# Substitutions in a minibinder against a Phocaeicola coprocola glycosyltransferase

The target is a glycosyltransferase family 2 protein from Phocaeicola coprocola, possibly just one domain of it: MKLSIIVPMCNSEKYIRTCLDSLVKQDLCIDDYEIIIINYGSSDNSEEIVKEYMKQYPQILLYSQENGGQSKARNKGISLARGQYVCLVHSPYN

The starting design is an 86-residue minibinder: MKKYKALVPYEENGKRKEKLIKADTFLEMIKEIMKYPGLLFAPIREPEKGKINAQIFPKDSDFIPLDDKEVQKILEEAYEIFLKEE

Computed backbone of the complex, before any changes:
């Protein structure tokens, strides 16, 4: 495992498709990277959208937790990461 | 046109240096950044809509990830540098 991409997610239904489309790419071997989505208390369609992508993209992993803030979600994602490199995606850019 | 830009700090002959990297896709950008041994931190910006901001670092590093506002500020400053070099 070379790369773990961490995506903290809370109420991101308007952004998460664009984000995932950018992350699901043919140039890396599926065994070389993982996408770890940390859903922390979403009440919109965010989780459902991620589950749709998981049907096609087995490198996407979904973990759900209560909303304890973005920093806790990022730390959870980093603790789960198996990659040599961690890529932390910043959702407020949207 | 290149969609993603990153200013990648690295070390060569004991000196801190930086390299401007451009790529058409996010994952291509990641692959290019990962070629630099001694990577400490690399912010990544998409210049068009779909505006992914990210930071990449070695898992076993002592790097403490920056918050979203700090990353955005660094990218805005670095983006002006990138424009001047184009």
């Amino acid at each position: 495992m070379k790369l773990s991409i961490i995506v903290p997610m809370c109420n991101s239904e308007k952004y998460i498709r664009t984000c995932l489309d950018s992350l699901v790419k043919q140039d890396l071997c599926i065994d070389d990277y993982e996408i770890i989505i940390i859903n922390y208390g979403s009440s919109d369609n965010s989780e459902e959208i991620v589950k749709e992508y998981m049907k096609q993209y087995p490198q996407i992993l979904l973990y759900s937790q209560e909303n304890g803030g973005q920093s806790k979600a990022r730390n959870k994602g980093i603790s789960l990461a198996r990659g040599q490199y961690v890529c932390l995606v910043h959702s407020p850019y949207n | 046109m290149k969609k993603y830009k990153a200013l990648v700090p690295y070390e060569e002959n004991g000196k801190r240096k930086e390299k401007l990297i451009k790529a058409d896709t996010f994952l291509e950008m990641i692959k290019e950044i990962m070629k630099y041994p001694g990577l400490l931190f690399a912010p990544i910006r998409e210049p068009e809509k779909g505006k992914i901001n990210a930071q990449i670092f070695p898992k076993d590093s002592d790097f403490i990830p920056l918050d979203d506002k700090e990353v955005q500020k660094i990218l805005e400053e670095a983006y002006e540098i990138f424009l001047k070099e184009e």

All structures and binding effects here are inferred by computation, and none has been observed in an experiment.

At the site, binder strand 4 pairs with a target strand: N53, Q55, F57 and the loop residue K59 form backbone hydrogen bonds with target H90, L88, V86 and Q84, respectively. Binder helix 1 covers a hydrophobic patch that includes target L3, I5, L23 and L28. Helix 2 and the loop before it reach target Q70, R74 and H90.

Each trial modifies the template, meaning the best design so far. Residues belong to the binder unless labeled as the target's.

## Trial 1: K31M and L66F

With K31M and L66F, predicted affinity rises, and both enter the template. In helix 1, K31 only grazes target D27 and L28, whereas methionine packs against that leucine. In the loop, F66 gives up a backbone hydrogen bond to target R74. The new hydrophobic contact is the likelier benefit, though neither substitution is tested alone.

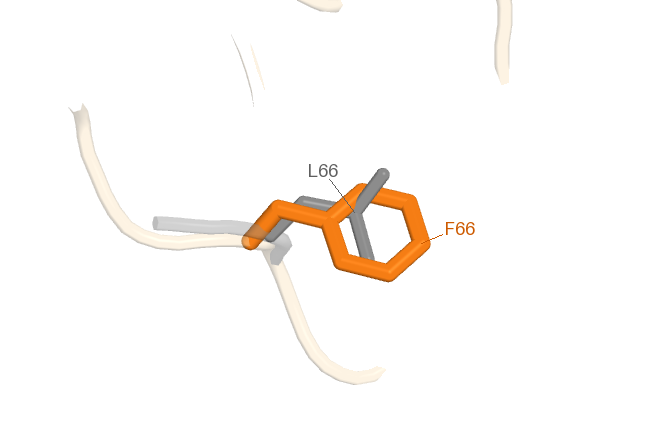
L66F, with the old side chain gray and the new one orange; target residues, blue in close-ups, are too distant to appear here. Throughout, dashed lines are the polar contacts of just the one model drawn; the discussion ignores those that don't recur across predictions.

## Trial 2: M34Y and F57I

The pair M34Y and F57I is strongly disfavored by the calculation. In the template, M34 in helix 1 rests on target Y85, and F57 in strand 4 covers target V86 and L88. The variant cannot be placed reliably, so crowding by tyrosine and loss of the phenyl ring are only possible explanations.

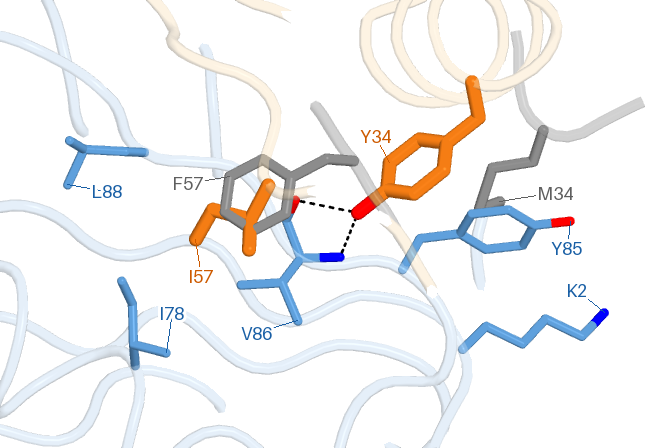
F57I and M34Y, with target K2, I78, Y85, V86 and L88.

## Trial 3: N53K and Q55T

N53K and Q55T leave predicted affinity about level, so the template stays. Both strand positions keep their backbone bonds, which need no particular side chain. Threonine also preserves the hydrogen bond to target H90 but loses glutamine's packing against target L88. Elsewhere, M31 picks up target I30.

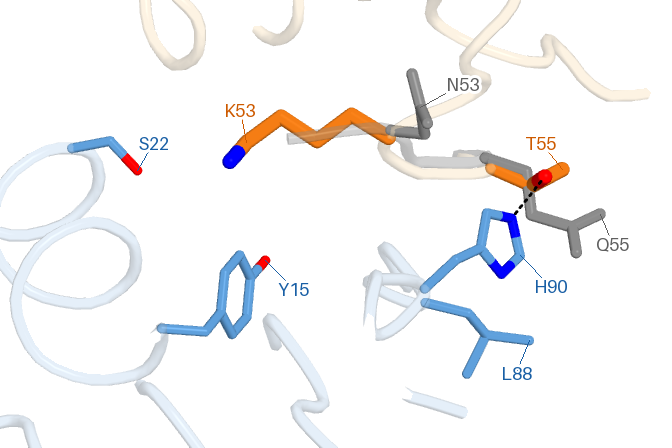
Q55T and N53K, with target Y15, S22, L88 and H90.

## Trial 4: Y4W, I52F, D67Y and D68M

Combining Y4W, I52F, D67Y and D68M makes predicted affinity fall sharply. W4 in strand 1 gains packing with target S22, and F52 in strand 4 with target Y15 and V89. However, neither Y67 nor M68 holds a contact, and D68's hydrogen bonds from helix 2 to target Q70 and H90 disappear. The added aromatic packing apparently cannot offset the set's costs.

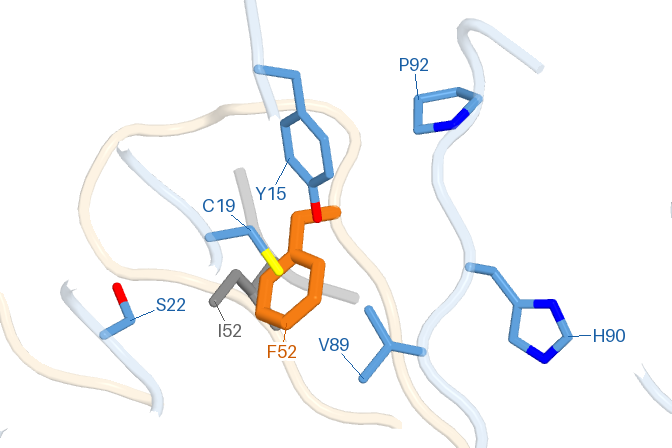
I52F, near target Y15, S22, V89 and H90.

## Trial 5: K3Q, P65H, D67E and D68R

The variant carrying K3Q, P65H, D67E and D68R is inferior by the score. None of the new side chains engages the target steadily. The loop loses P65's packing against target L88, D68's hydrogen bonds go, and binder I30 leaves target C87. Any of these losses could contribute.

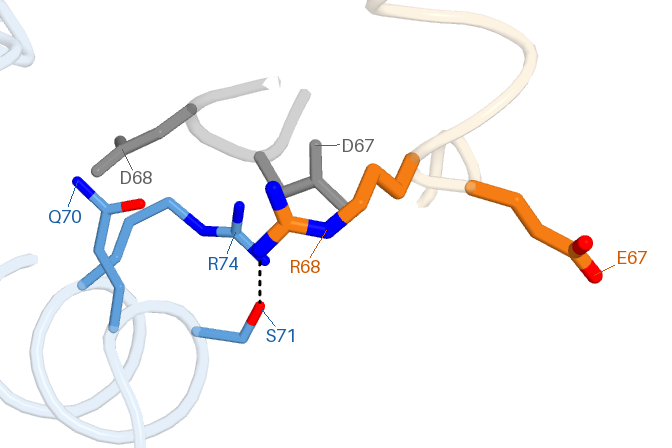
D68R and D67E, with target Q70, S71 and R74 and the old binder laid onto the new pose.

## Trial 6: L27F and F66Y

L27F with F66Y is expected to give a weaker binder. L27 in helix 1 contacts target Q26 and L28, and phenylalanine extends this to target L3, I5, L23 and Y33. Y66 recovers the backbone bond to target R74. These gains do not explain the decline, a reminder that more contact need not mean a better fit.

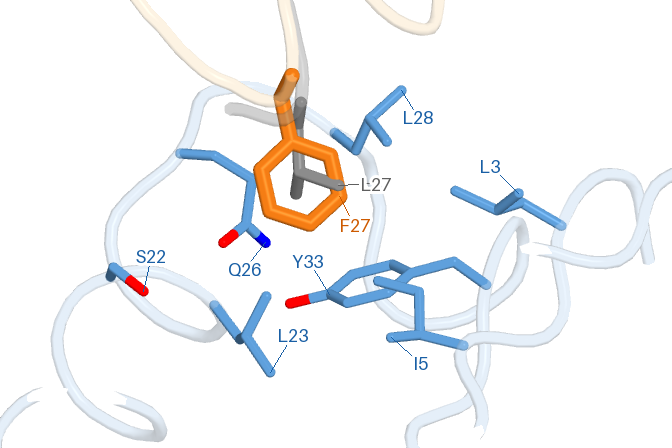
L27F among target L3, I5, L23, Q26, L28 and Y33.

## Trial 7: N53D and D68G

Predicted affinity is lower with N53D and D68G. D53 keeps the backbone pairing with target H90, but G68 merely brushes that histidine and loses aspartate's hydrogen bonds. Glycine may also loosen helix 2, although a cost from the new charge at 53 cannot be excluded.

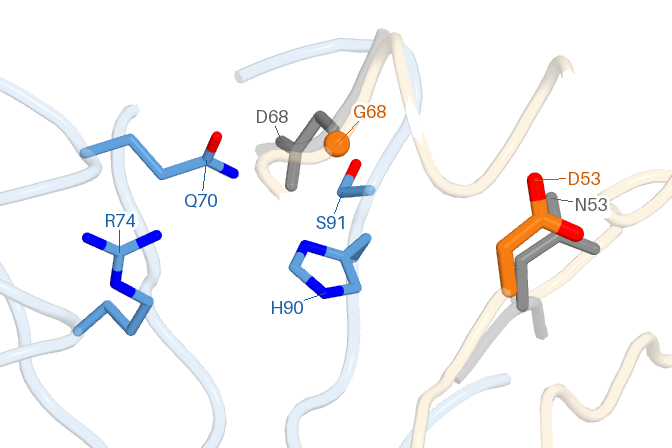
N53D and D68G, with target Q70, R74, H90 and S91.

## Trial 8: K51Y and D68L

Together, K51Y and D68L are far inferior by the score. Position 51 in strand 4 remains marginal to the interface. Leucine at 68 has no polar group for target Q70 or H90 and only skims target S91. P65 gains contact with target R74, but a hydrophobic residue at 68 probably suits this polar area poorly.

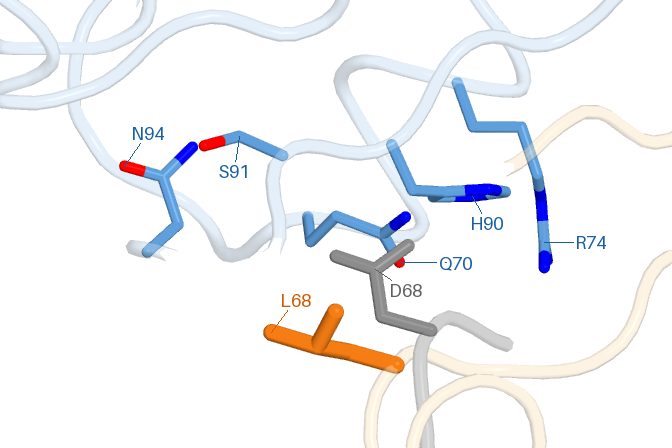
D68L, with target Q70, R74, H90, S91 and N94.

## Trial 9: F57E and V71I

After F57E and V71I, predicted affinity falls steeply. No dependable model of the complex emerges. Glutamate puts a charge where F57 lies on target V86 and L88, a plausible penalty on a nonpolar surface. The change in helix 2, where V71 meets target H90, may add to it.

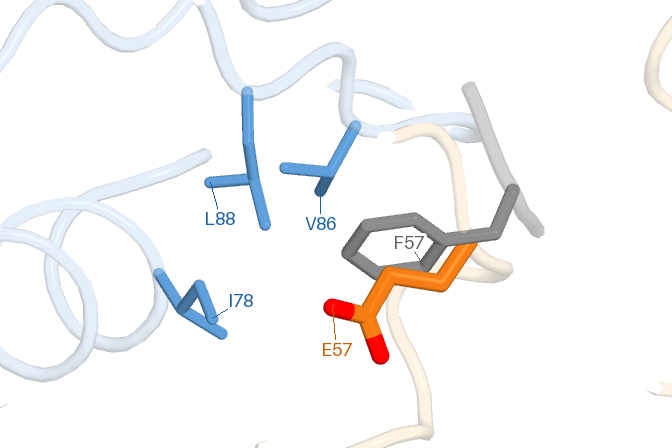
F57E, with target I78, V86 and L88.

## Trial 10: K3Y, I52L, P65E and V71I

The set K3Y, I52L, P65E and V71I is disfavored by the calculation. Positions 3 and 52 offer little contact before or after. E65 trades proline's packing against target L88 for a glancing approach to target N75, and I71 loses valine's contact with target H90. Reduced packing is a reasonable explanation.

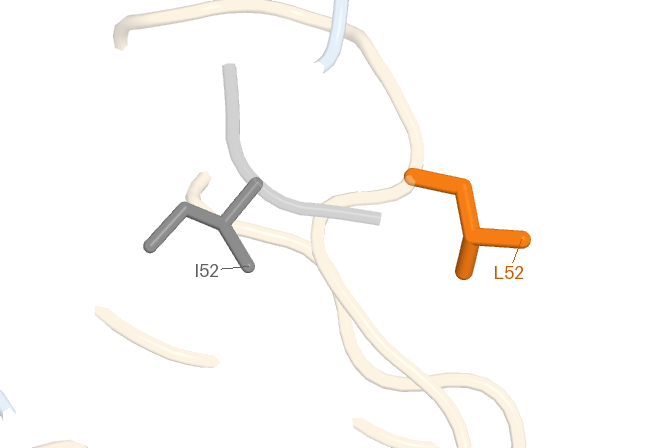
I52L, with the old binder laid onto the new pose and no target residue near enough to draw.

## Trial 11: F26M, Q55E, D68N and V71R

With F26M, Q55E, D68N and V71R, predicted affinity is essentially unchanged, and the template is kept. M26 in helix 1 leaves target C87 but packs against target S22, to which both it and L27 now form backbone bonds. E55 behaves like glutamine. N68 and R71 disengage, and some packing against target Y85 and A81 is lost. D68's bonds are thus dispensable in this combination, perhaps because gains along helix 1 compensate.

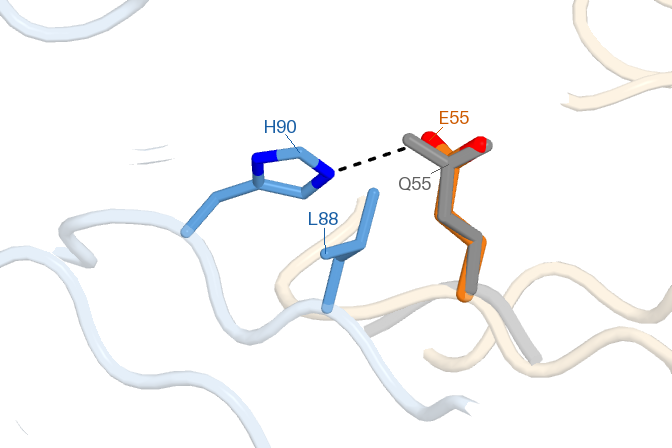
Q55E beside target L88 and H90.

## Trial 12: Y4H and I56V

The Y4H and I56V variant is expected to be a much weaker binder. Neither residue at position 4 has a lasting target contact. In strand 4, the shorter V56 keeps target C87 but loses target Y85, while F57 gains target I78. Such modest shifts hardly explain so large a drop; an effect of Y4H on the binder's own fold is possible.

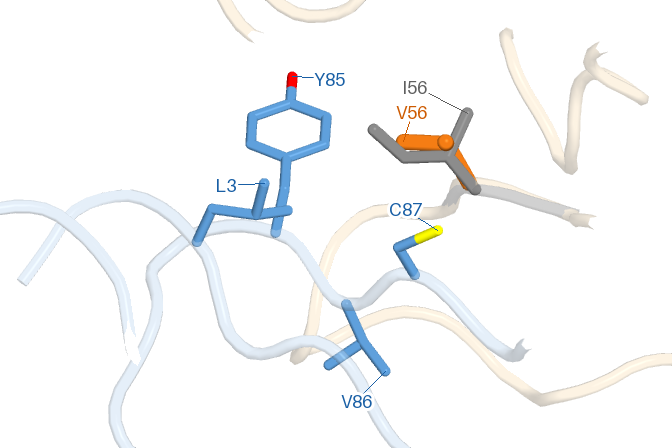
I56V, with target L3, Y85, V86 and C87.

## Trial 13: F26N, L27W, I52Q and V71S

Predicted affinity is much lower with F26N, L27W, I52Q and V71S. N26 abandons phenylalanine's packing against target L23 and C87, binder I30 also loses that cysteine, and S71 releases target H90. W27 adds target L3, while Q52 stays peripheral. A small polar residue at 26 probably covers the hydrophobic patch poorly, though the other substitutions may share the blame.

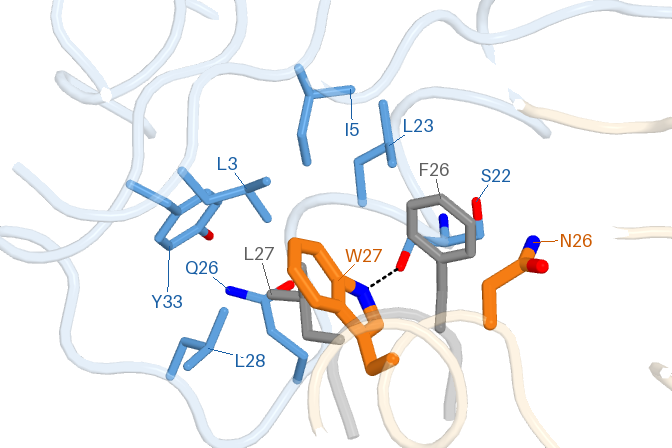
L27W and F26N, with target L3, I5, L23, Q26 and L28.

## Trial 14: L27F, E28V, D67S and D68E

The combination of L27F, E28V, D67S and D68E is inferior by the score. F27 adds target L3 and Y33, V28 loses a faint contact, and S67 remains marginal. E68 still hydrogen bonds to target Q70 but only packs against target H90, and F57 slips off target L88. Again, a larger residue at 27 accompanies a decline, with its own share unresolved.

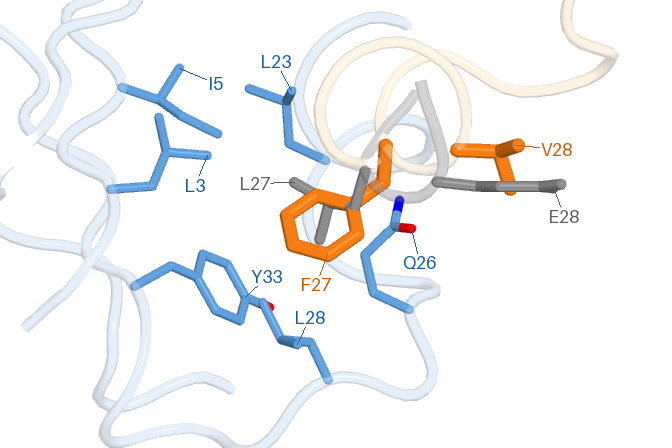
L27F and E28V, with target L3, Q26, L28 and Y33.

## Trial 15: F26Y, G50R, K59S and D67Q

F26Y, G50R, K59S and D67Q are heavily disfavored by the calculation as a group. The binding geometry is uncertain, so only the old contacts offer clues. K59 hydrogen bonds to the backbone of target A81 and packs against target A81 and V86, a reach serine would lack. Y26 brings a hydroxyl to a nonpolar patch, while G50 and D67 have little contact to lose.

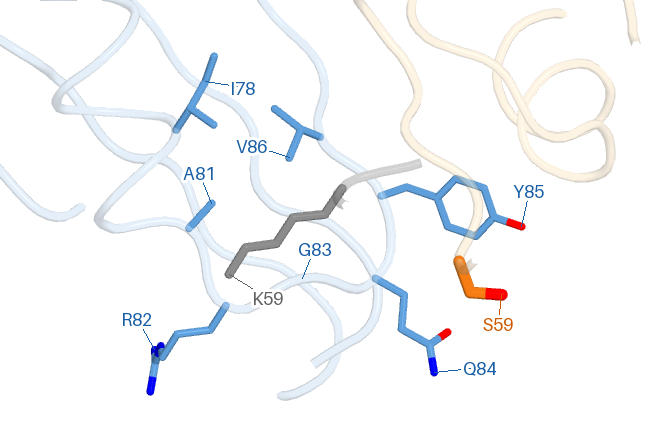
K59S, with the variant laid onto the earlier design's pose near target A81, Q84 and V86.

## Trial 16: I30V, A54K, K59I and D68N

Introducing I30V, A54K, K59I and D68N makes predicted affinity fall a long way. This complex also lacks a trustworthy model. Valine shortens a helix 1 contact with target L3 and C87, lysine may crowd the strand pairing at 54, and I59 cannot donate a side-chain hydrogen bond. D68N appears in the neutral trial 11, making it a less obvious suspect.

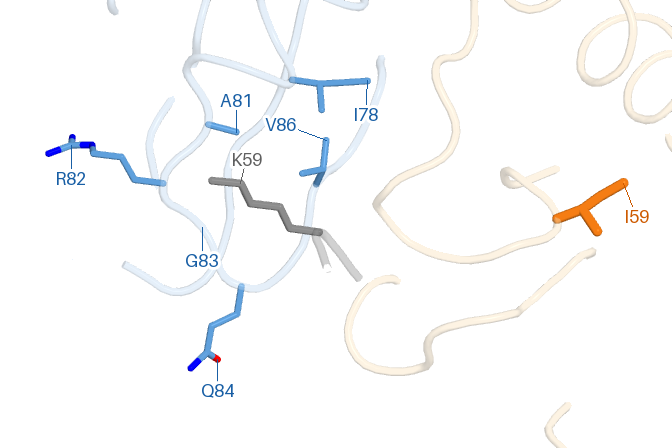
K59I, with the variant laid onto the earlier design's pose near target A81, G83, Q84 and V86.

## Trial 17: Q55T, I56V, F63K and F66N

The design with Q55T, I56V, F63K and F66N is superior by the score and becomes the template. N66 makes a backbone hydrogen bond to target N75, where F66 had only fleeting contacts. T55 keeps its position's hydrogen bonds, and V56 here retains both target Y85 and C87. Loop position 63 stays off the target.

Elsewhere, E28, M31 and K59 gain packing while L27, F57 and P58 lose some. Replacing poorly engaged loop phenylalanines with polar residues may help, but no substitution is isolated. Compared with trial 12, this shows that I56V can be tolerated in different company.

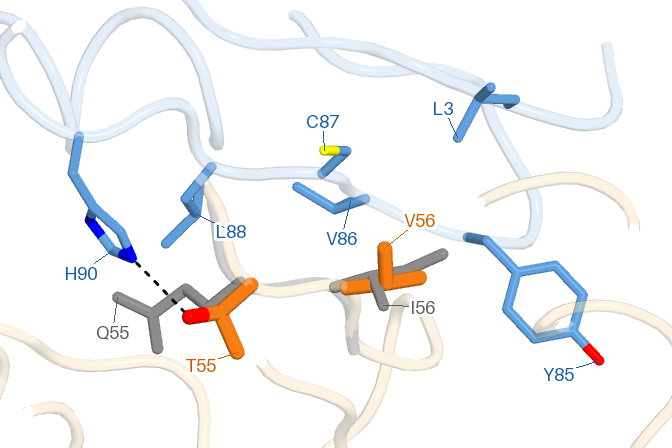
Q55T and I56V, with target Y85, C87, L88 and H90.

## Trial 18: R45Y and N53K

With R45Y and N53K, predicted affinity is higher, and both are carried forward. Position 45 in strand 3 has no stable target contact either way. K53 keeps the backbone pairing with target H90, and T55 gains a backbone bond to the same residue. Since N53K is part of the neutral trial 3, the benefit may be indirect, arising from Y45 or the changed template.

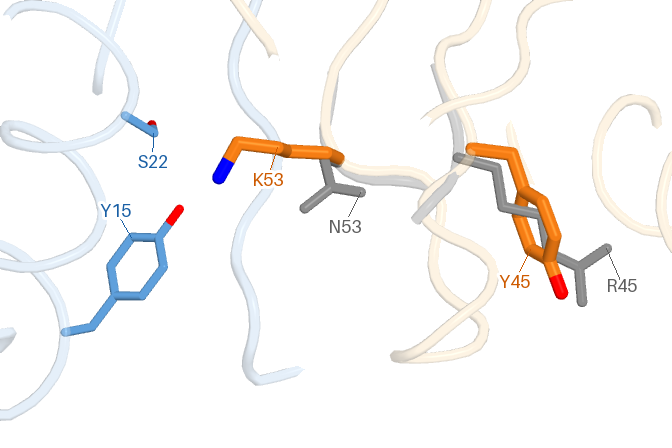
N53K and R45Y, with target Y15 and S22.

## Trial 19: L27M and F57A

L27M plus F57A is expected to yield a weaker binder. M27 adds target I5 and L23. A57 maintains the backbone bond to target V86 but no longer reaches target L88; meanwhile, T55 loses its bonds to target H90 and V56 leaves target Y85. The phenyl ring may help seat the whole strand.

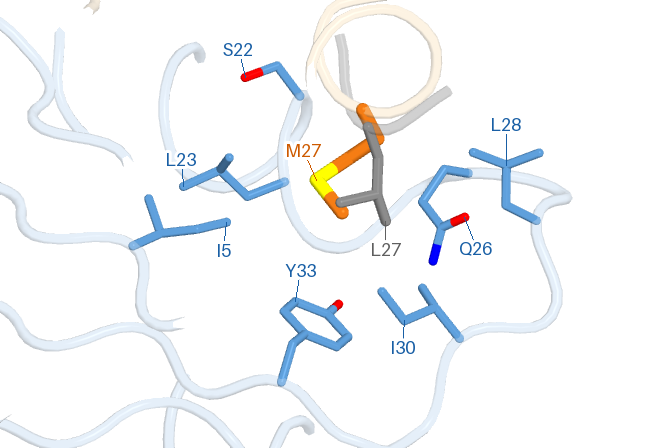
L27M, with target I5, L23, Q26 and Y33.

## The resulting design

The best design comes from trial 18: MKKYKALVPYEENGKRKEKLIKADTFLEMIMEIMKYPGLLFAPIYEPEKGKIKATVFPKDSDKIPNDDKEVQKILEEAYEIFLKEE

It carries K31M, R45Y, N53K, Q55T, I56V, F63K and L66N relative to the start. Its predicted affinity is much higher, and its interface is modelled with confidence.

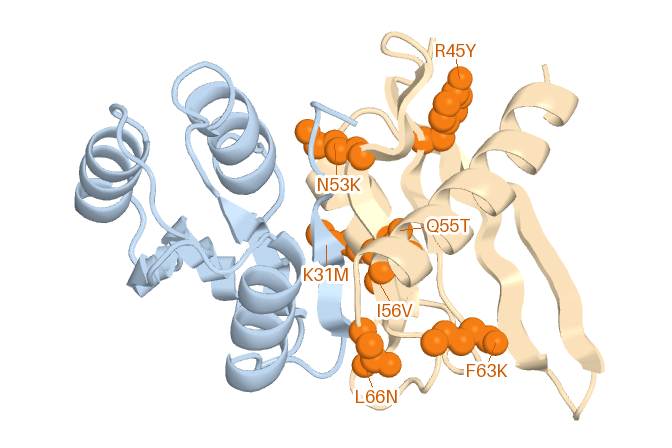
The whole final complex, with the target pale blue, the binder pale orange and side chains that differ from the start as orange spheres.

## What this target wants from a binder

The predictions favor a strand whose backbone at 53, 55, 57 and 59 pairs with target H90, L88, V86 and Q84. Its preferred side chains are a hydrogen-bonding residue at 55 for target H90, a branched aliphatic at 56 for target Y85 and C87, phenylalanine at 57 over target L88, and lysine at 59 reaching target A81.

On helix 1, they favor hydrophobic F26, L27, I30, M31 and M34, facing target L23, Y33, L3, I30 and Y85, respectively. Near helix 2, the best model has P65 on target L88 and N66 bonded through the backbone to target N75. D68 hydrogen bonds to target Q70 and S71 and forms a salt bridge with target R74.

The calculations argue against replacing F57, K59 or P65, putting an aromatic at 27, or putting a hydrophobic residue at 68. Every trial combines substitutions, so these preferences are inferred from recurring patterns.